User: Which surface does this nanobody cover on its target, a DUF4351 domain-containing protein from a Poribacteria bacterium?

Target: MQESPFFQHYIQEAKAEAKEQGLKEGIEQGIEQGERRGMIESIITLLGVQFKTDAVHALKPALESIDDMQDLKQVLLTVPQSDSLEAFMQSLNR

Starting nanobody: QVQLVESGGGLVQPGRSLRLSCAASGYTVEQYLTAWYRQAPGKQRELVASIWFRDYTAYADSVKGRFTISRDNGKNTVYLQMNSLKPEDTAVYYCNVLVDEYWGQGTQVTVSS

The predicted pose of the binder on its target:
Amino acid sequence: MQESPFFQHYIQEAKAEAKEQGLKEGIEQGIEQGERRGMIESIITLLGVQFKTDAVHALKPALESIDDMQDLKQVLLTVPQSDSLEAFMQSLNR
Amino acid sequence: QVQLVESGGGLVQPGRSLRLSCAASGYTVEQYLTAWYRQAPGKQRELVASIWFRDYTAYADSVKGRFTISRDNGKNTVYLQMNSLKPEDTAVYYCNVLVDEYWGQGTQVTVSS
Repeated sequence: MQESPFFQHYIQEAKAEAKEQGLKEGIEQGIEQGERRGMIESIITLLGVQFKTDAVHALKPALESIDDMQDLKQVLLTVPQSDSLEAFMQSLNR
Repeated sequence: QVQLVESGGGLVQPGRSLRLSCAASGYTVEQYLTAWYRQAPGKQRELVASIWFRDYTAYADSVKGRFTISRDNGKNTVYLQMNSLKPEDTAVYYCNVLVDEYWGQGTQVTVSS
């Protein structure tokens, strides 16, 4: 690691190959489900802390309806940029 | 100022259908999560259905396959189509926006012989 550019290149290639093969067919579903679950919990936690309300737990069924990972990532990234629940909701509908 | 007006409730026999409407003013239904809740006598209010950005929808298990939530952006209205109604669906139905912040006054649905 500290000595060899070849070793760092090998690690990069192994990651790329595993990502290309495993994520597309078998491992991707397990990683995606875990990422979804973690993102949904993070969204709820951040909203509750940021807007100081427990009512955001009512959003959980709606968050679980989002099956596109890119849309869910957009929701997660929008939370810290929003000054209110109203602003948060409006920023999602571009 | 946000206002929500529910309508479409009534007394119906089991197996029949009703369509509830939630007409909104002061906000655009396309921009926000709108949810239908219901509360039966002696029970806590429960989520029935919600509709969010890009038409993502969620339903309570007890109504899946029988109820459909939709919206008409031109009329600024959210609908709950309730088919195959059962006595267990008897409740006051409320629409809600912004997670608990704005509520309508409710509309009674009674399903009985």

Model: It covers a mostly helical patch in the target's C-terminal half, where hydrophobic L59, I66, M89 and L92 lie alongside acidic D71 and E86. Numbering is sequential along each chain and follows no antibody scheme. All structures and binding changes here are computed, with nothing measured in the lab. Each mutant is compared with its parent, the best design so far.

User: Is A58S with V99L enhancing, neutral or detrimental for affinity?

Model: Enhancing, by prediction, so both substitutions carry forward. In CDR3, V99 touches target A55 and L59, and the longer leucine also reaches V56 and L85. In CDR2, serine rests against target P61 as alanine does. Fuller hydrophobic packing is a plausible cause, though neither substitution is tested alone.

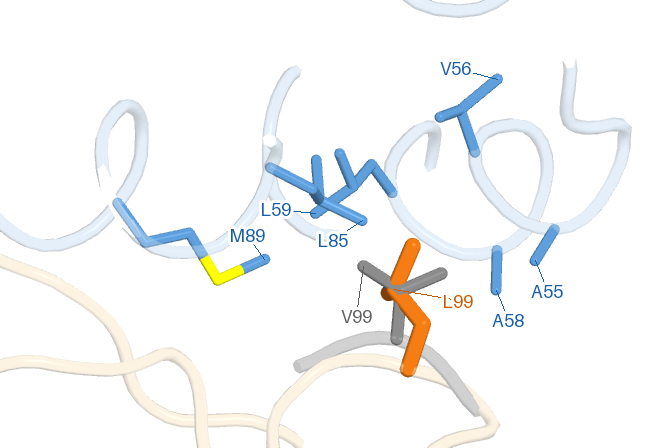
V99L is shown near target A55, V56, L59 and L85, with the old side chain gray, the new one orange and target residues blue. These views use one predicted model apiece and draw its polar contacts as dashes; the text follows the consensus of the predictions, so the two can differ.

User: Relative to the parent, is the Q31A, F53D, R54Y mutant a tighter or looser binder?

Model: Far looser in the prediction, with no reliable placement on the target. In CDR1, Q31 only grazes the surface. In CDR2, however, F53 nestles against target I66, V75 and L92, and R54 forms a salt bridge with target D71. Replacing that ring and positive charge with an acid and a neutral residue probably suits this spot poorly.

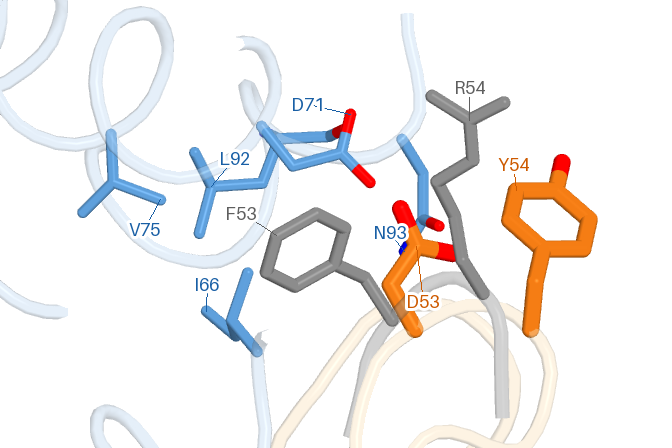
F53D and R54Y are overlaid on the parent's pose near target I66, D71, V75 and L92.

User: Do Y32S and L98P push affinity up or down?

Model: Up, the prediction says, and this becomes the parent. In CDR1, Y32 hydrogen-bonds to target E86 and Q90, whereas serine simply touches Q90. In CDR3, proline keeps leucine's contact with target M89 but leaves L85 and E86. Meanwhile, binder L33 gains a backbone-to-backbone hydrogen bond with M89, and binder W52 bonds to M89's backbone too. The smaller side chains may let the loops settle closer.

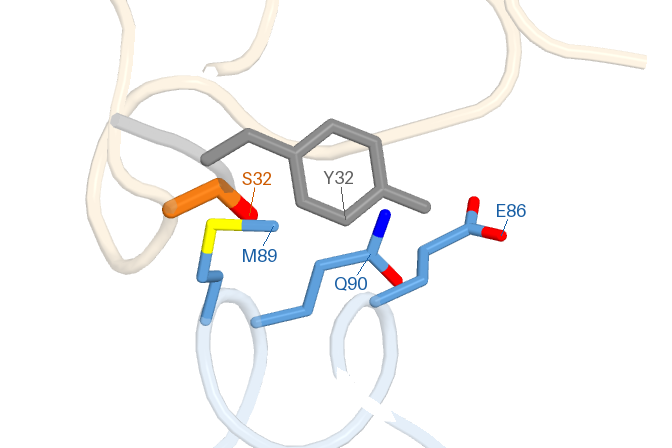
Y32S is shown beside target E86, M89 and Q90.

User: Does S32Q with P98K sacrifice binding strength?

Model: Yes, a great deal of predicted strength. K98 trades proline's contact with target M89 for a salt bridge to target E86, while Q32 only skims the surface around Q90. The hydrogen bonds from binder L33 and W52 to M89's backbone disappear, and the new charge pair apparently cannot compensate.

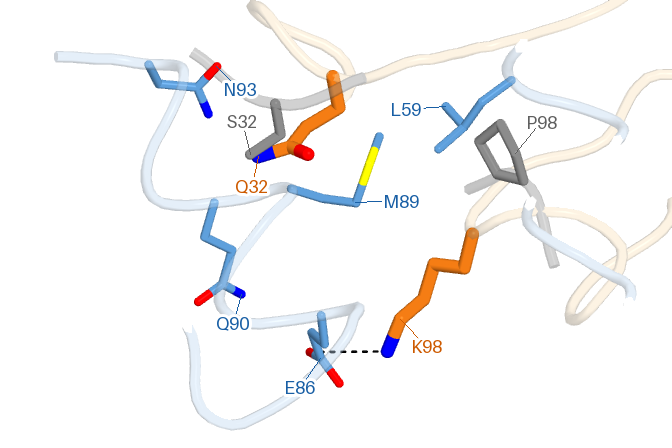
P98K and S32Q are shown near target E86, M89 and Q90.

User: How would Y56R and S58T change engagement with the target?

Model: They are expected to weaken it sharply, leaving the binder's position uncertain. The parent's Y56, in CDR2, lies against target S65 and I66 and hydrogen-bonds to D71, while S58 has little contact. Arginine could in principle pair with D71, but may not replace the ring's fit.

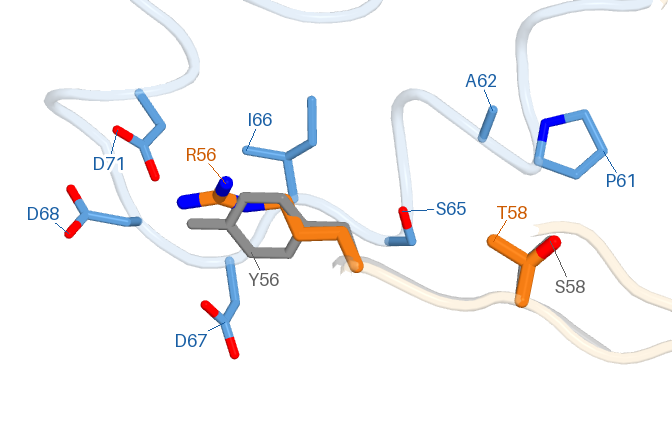
Y56R and S58T are superimposed on the parent's pose near target P61, S65, I66 and D71.

User: How do you rate Q31T, L33W and L99W together?

Model: Very harmful, going by the prediction. W33 still touches target A62 and M89 but loses leucine's backbone bond. W99 leaves target A55 and L59 for E86, M89 and Q90, hydrogen-bonding to E86. T31 loses glutamine's contact with target N93. The tryptophans may be too bulky for the places the leucines fill.

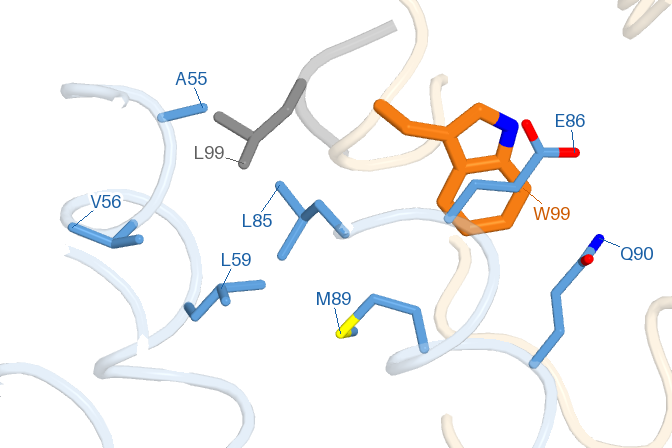
L99W is shown with target A55, L59, E86, M89 and Q90.

User: How would you classify F53S with Y56L?

Model: As strongly detrimental in the model, which finds no dependable binding position. Serine is probably too small and polar for the target's I66, V75 and L92 patch under F53, and leucine cannot make Y56's hydrogen bond to target D71.

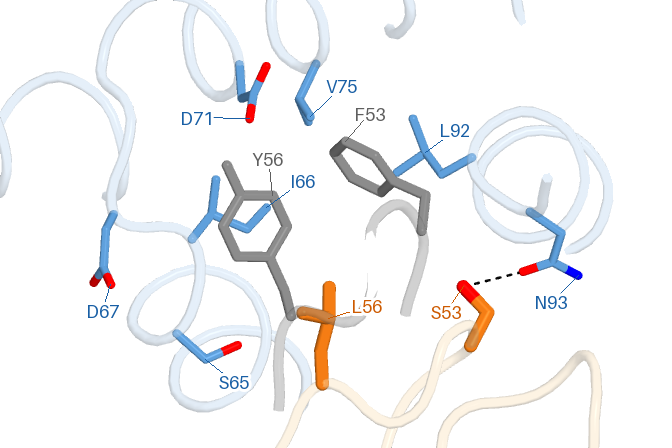
Y56L and F53S are shown near target S65, I66, D71, V75 and L92.

User: Is the S32Y, W52F mutant tighter or looser than the parent?

Model: Much looser, as computed. Y32 recovers its hydrogen bonds to target E86 and Q90, but binder L33 loses its backbone bond to M89. In CDR2, F52 keeps target A62, I66 and L92 while losing L63 and F88, and it lacks the ring NH that tryptophan can offer M89's backbone. The bonds to M89 seem more valuable than those regained.

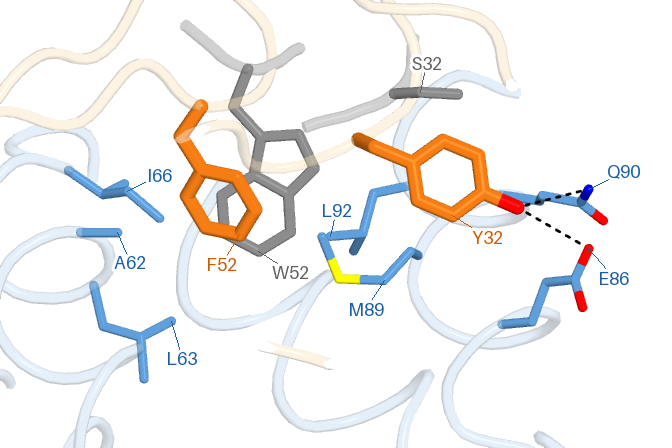
W52F and S32Y are shown among target A62, L63, I66, E86, M89 and Q90.

User: Which way do F53Y and Y56W move affinity?

Model: Steeply down in the prediction, with no trustworthy complex. Both positions stay aromatic, but tyrosine brings a hydroxyl to F53's hydrophobic site near target V75 and L92, and tryptophan removes the hydroxyl Y56 offers target D71. Aromatic character alone appears insufficient for this pair.

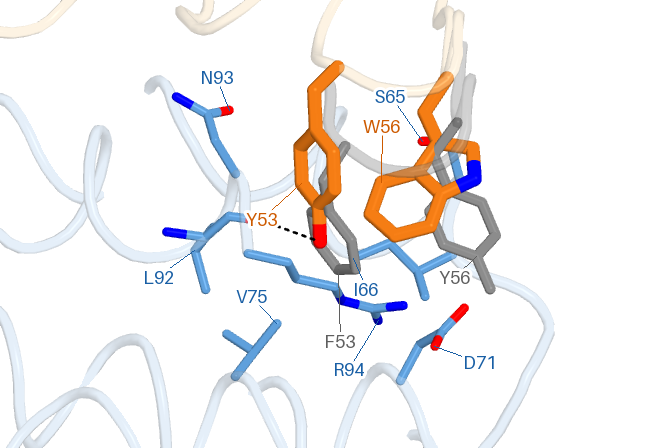
F53Y and Y56W are shown near target I66, D71, V75 and L92.

User: Is binding strength given up with Q31N, W52Y and R54Y?

Model: Yes, heavily, according to the model, and the pose is unresolved. Tyrosine may not fill W52's place among target A62, L63, I66 and F88, and it cannot reproduce R54's salt bridge to target D71. Q31, which touches target N93, is shortened too, so the cause cannot be singled out.

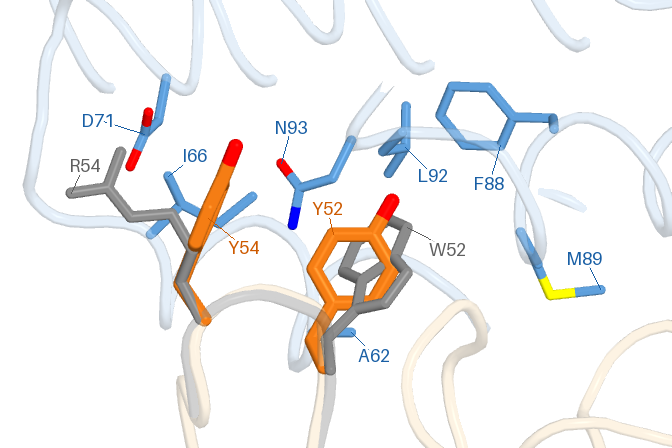
W52Y and R54Y are laid over the parent's pose near target A62, I66, D71, F88 and M89.

User: What do L33I, R54K and S58N do to engagement?

Model: They greatly weaken predicted engagement, and no convincing pose emerges. Lysine keeps the charge facing target D71, and S58 has little contact to lose. Isoleucine branches nearer the backbone than leucine, which could disturb the bond between binder L33 and target M89, but that is conjecture.

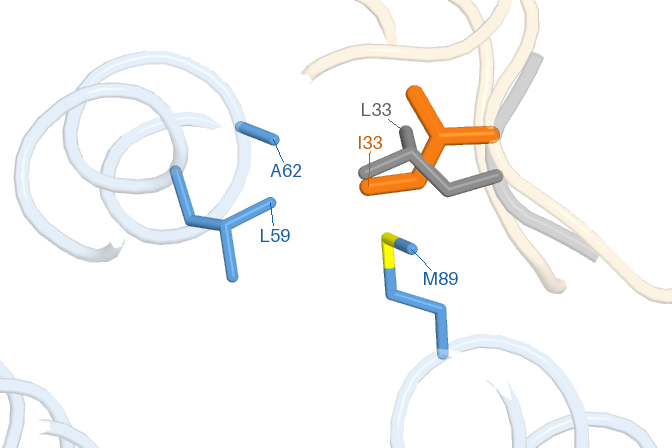
L33I is shown beside target L59, A62 and M89.

User: What is your rating of W52L with F53V?

Model: Most likely very harmful, as the model cannot place this mutant with any certainty. The parent's rings cover the target from A62 and L63 to V75 and L92. Smaller aliphatic side chains presumably underfill that surface, and leucine has no side-chain donor for target M89's backbone.

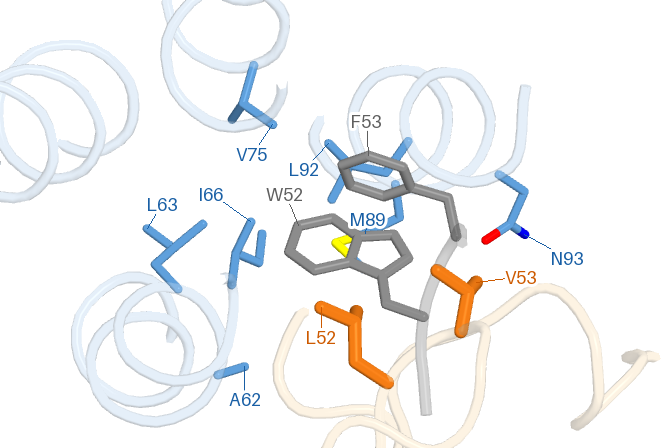
W52L and F53V are shown near target A62, L63, I66, V75, M89 and L92.

User: Is S32Y with Y56K enhancing, detrimental or neutral?

Model: Severely detrimental by prediction, with no settled binding mode. Tyrosine restores bulk where S32 touches target Q90, and lysine removes Y56's ring from target S65 and I66. As with arginine, a positive charge near target D71 does not appear to rescue the mutant.

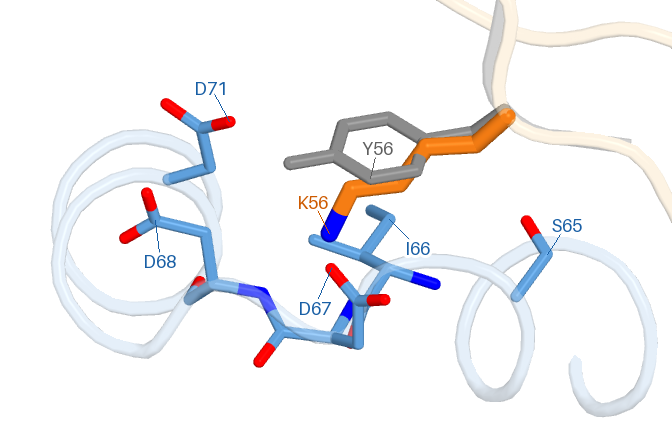
Y56K is overlaid on the parent's pose near target S65, I66, D67, D68 and D71.

User: Against the parent, is the T57S, L99I mutant tighter or looser?

Model: Neither: predicted affinity is about the same, and the parent stays. In CDR2, either residue at 57 only brushes target S65. I99 keeps leucine's contacts with target A55 and L59 and adds L85, suggesting that this patch accepts either aliphatic shape.

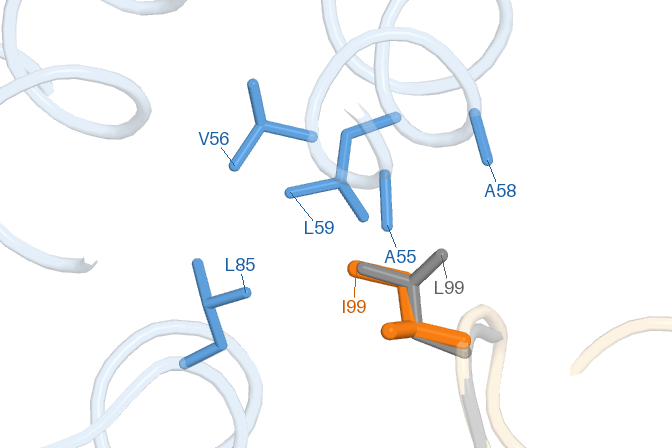
L99I is shown with target A55, V56, L59 and L85.

User: Does affinity rise or fall with Q31L and F53L?

Model: It is predicted to fall a long way, and the docking becomes unreliable. Leucine at 31 puts a nonpolar group where glutamine meets target N93. At 53 it stays hydrophobic but may lack the ring's reach across target I66, V75 and L92.

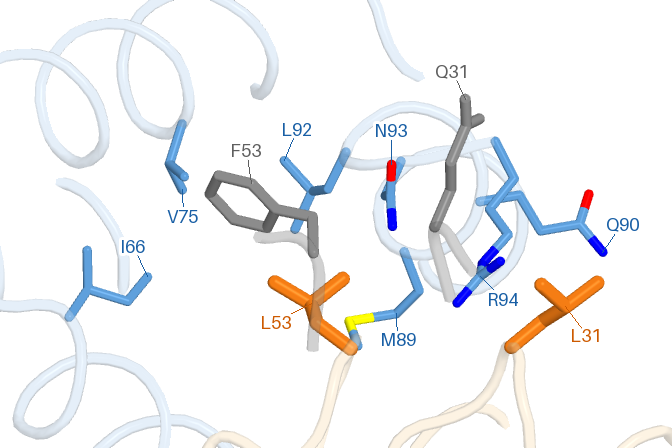
F53L and Q31L are shown near target I66, V75, L92 and N93.

User: Do S32N and T57I cost binding strength?

Model: Yes, the computed cost is large. Locally little changes, as N32 still touches target Q90 and I57 stays marginal at target S65. Yet binder L33 and W52 lose their hydrogen bonds to target M89's backbone. The L33 bond is also absent with glutamine or tyrosine at 32, hinting that it needs a small neighbor, though T57I may contribute.

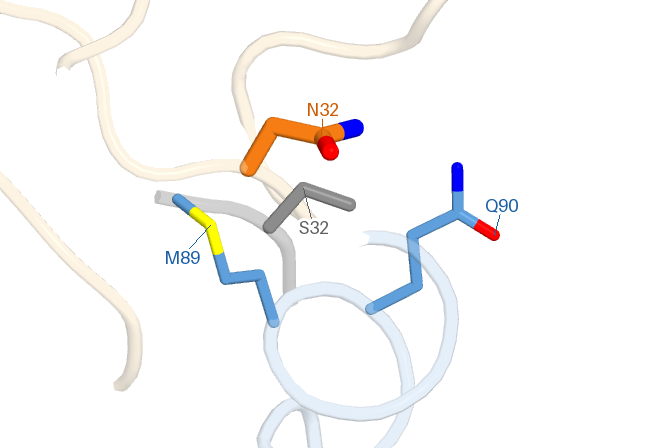
S32N is shown beside target M89 and Q90.

User: How would T34I, R54K and S58Y affect engagement?

Model: They strengthen it in the prediction, and all are kept. K54 preserves the salt bridge to target D71, and Y58 rests against target P61, which serine hardly reaches. Position 34 in CDR1 has no consistent target contact before or after, while binder Y27 gains one with target Q90. Covering P61 may help, but the credit is shared. Lysine's presence here also suggests that L33I or S58N lies behind the earlier R54K mutant's drop.

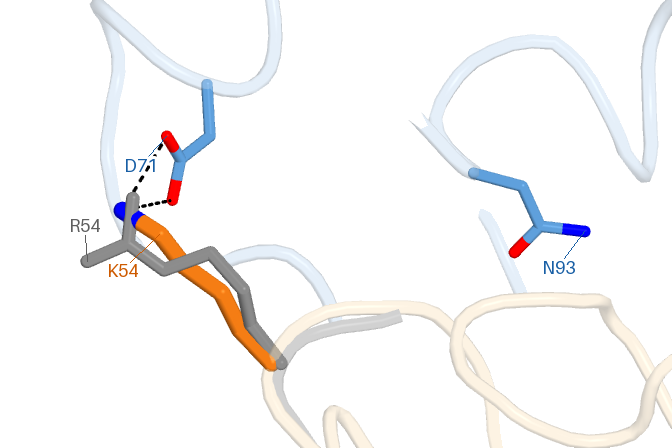
R54K is shown with target D71 and N93.

User: How do F53L, Y56V and Y58D rate?

Model: As very harmful in the model, which yields no credible pose. The mutant loses the rings that meet target V75 and L92 (F53), S65 through D67 and D71 (Y56), and P61 (Y58). Smaller side chains probably leave too much of this surface uncovered.

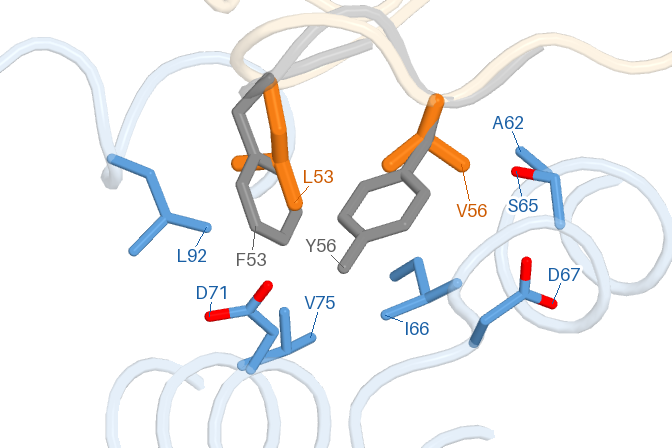
F53L and Y56V are superimposed on the parent's pose near target S65, I66, D71, V75 and L92.

User: Which design is best overall?

Model: The one carrying Y32S, T34I, R54K, A58Y, L98P and V99L relative to the start. It is predicted to bind far better than the starting nanobody, although confidence in its interface is only moderate.

Final nanobody: QVQLVESGGGLVQPGRSLRLSCAASGYTVEQSLIAWYRQAPGKQRELVASIWFKDYTYYADSVKGRFTISRDNGKNTVYLQMNSLKPEDTAVYYCNVPLDEYWGQGTQVTVSS

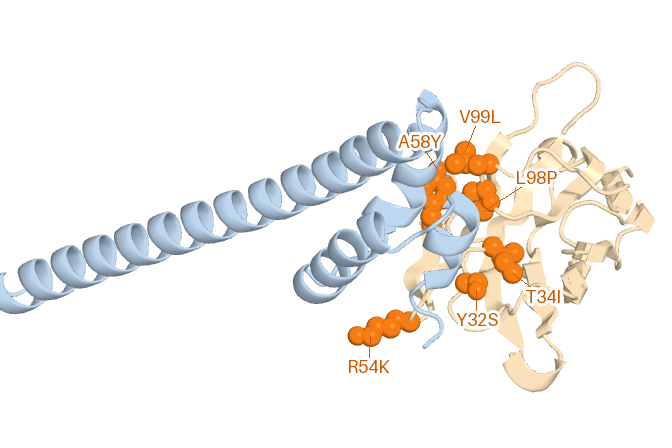
The final complex is shown with the target pale blue, the binder pale orange and side chains that differ from the start as orange spheres.

User: What does this target want from a binder?

Model: The predictions favor an aromatic CDR2: W52 against target A62, L63, I66 and F88, F53 over V75 and L92, and Y56 hydrogen-bonded to D71. Every mutant altering one of these fares far worse, though always with other substitutions present. They also favor lysine or arginine at 54 to pair with target D71, and the best design places tyrosine at 58 against target P61.

Around target M89, they favor compact S32 and P98 together with L33, a combination that appears to let L33 and W52 bond to the target's backbone. Binder position 99 suits leucine or isoleucine against target A55 and L59. They argue against larger residues at 32, tryptophans at 33 and 99 together, and gaining bonds to target E86 at the expense of those to M89's backbone.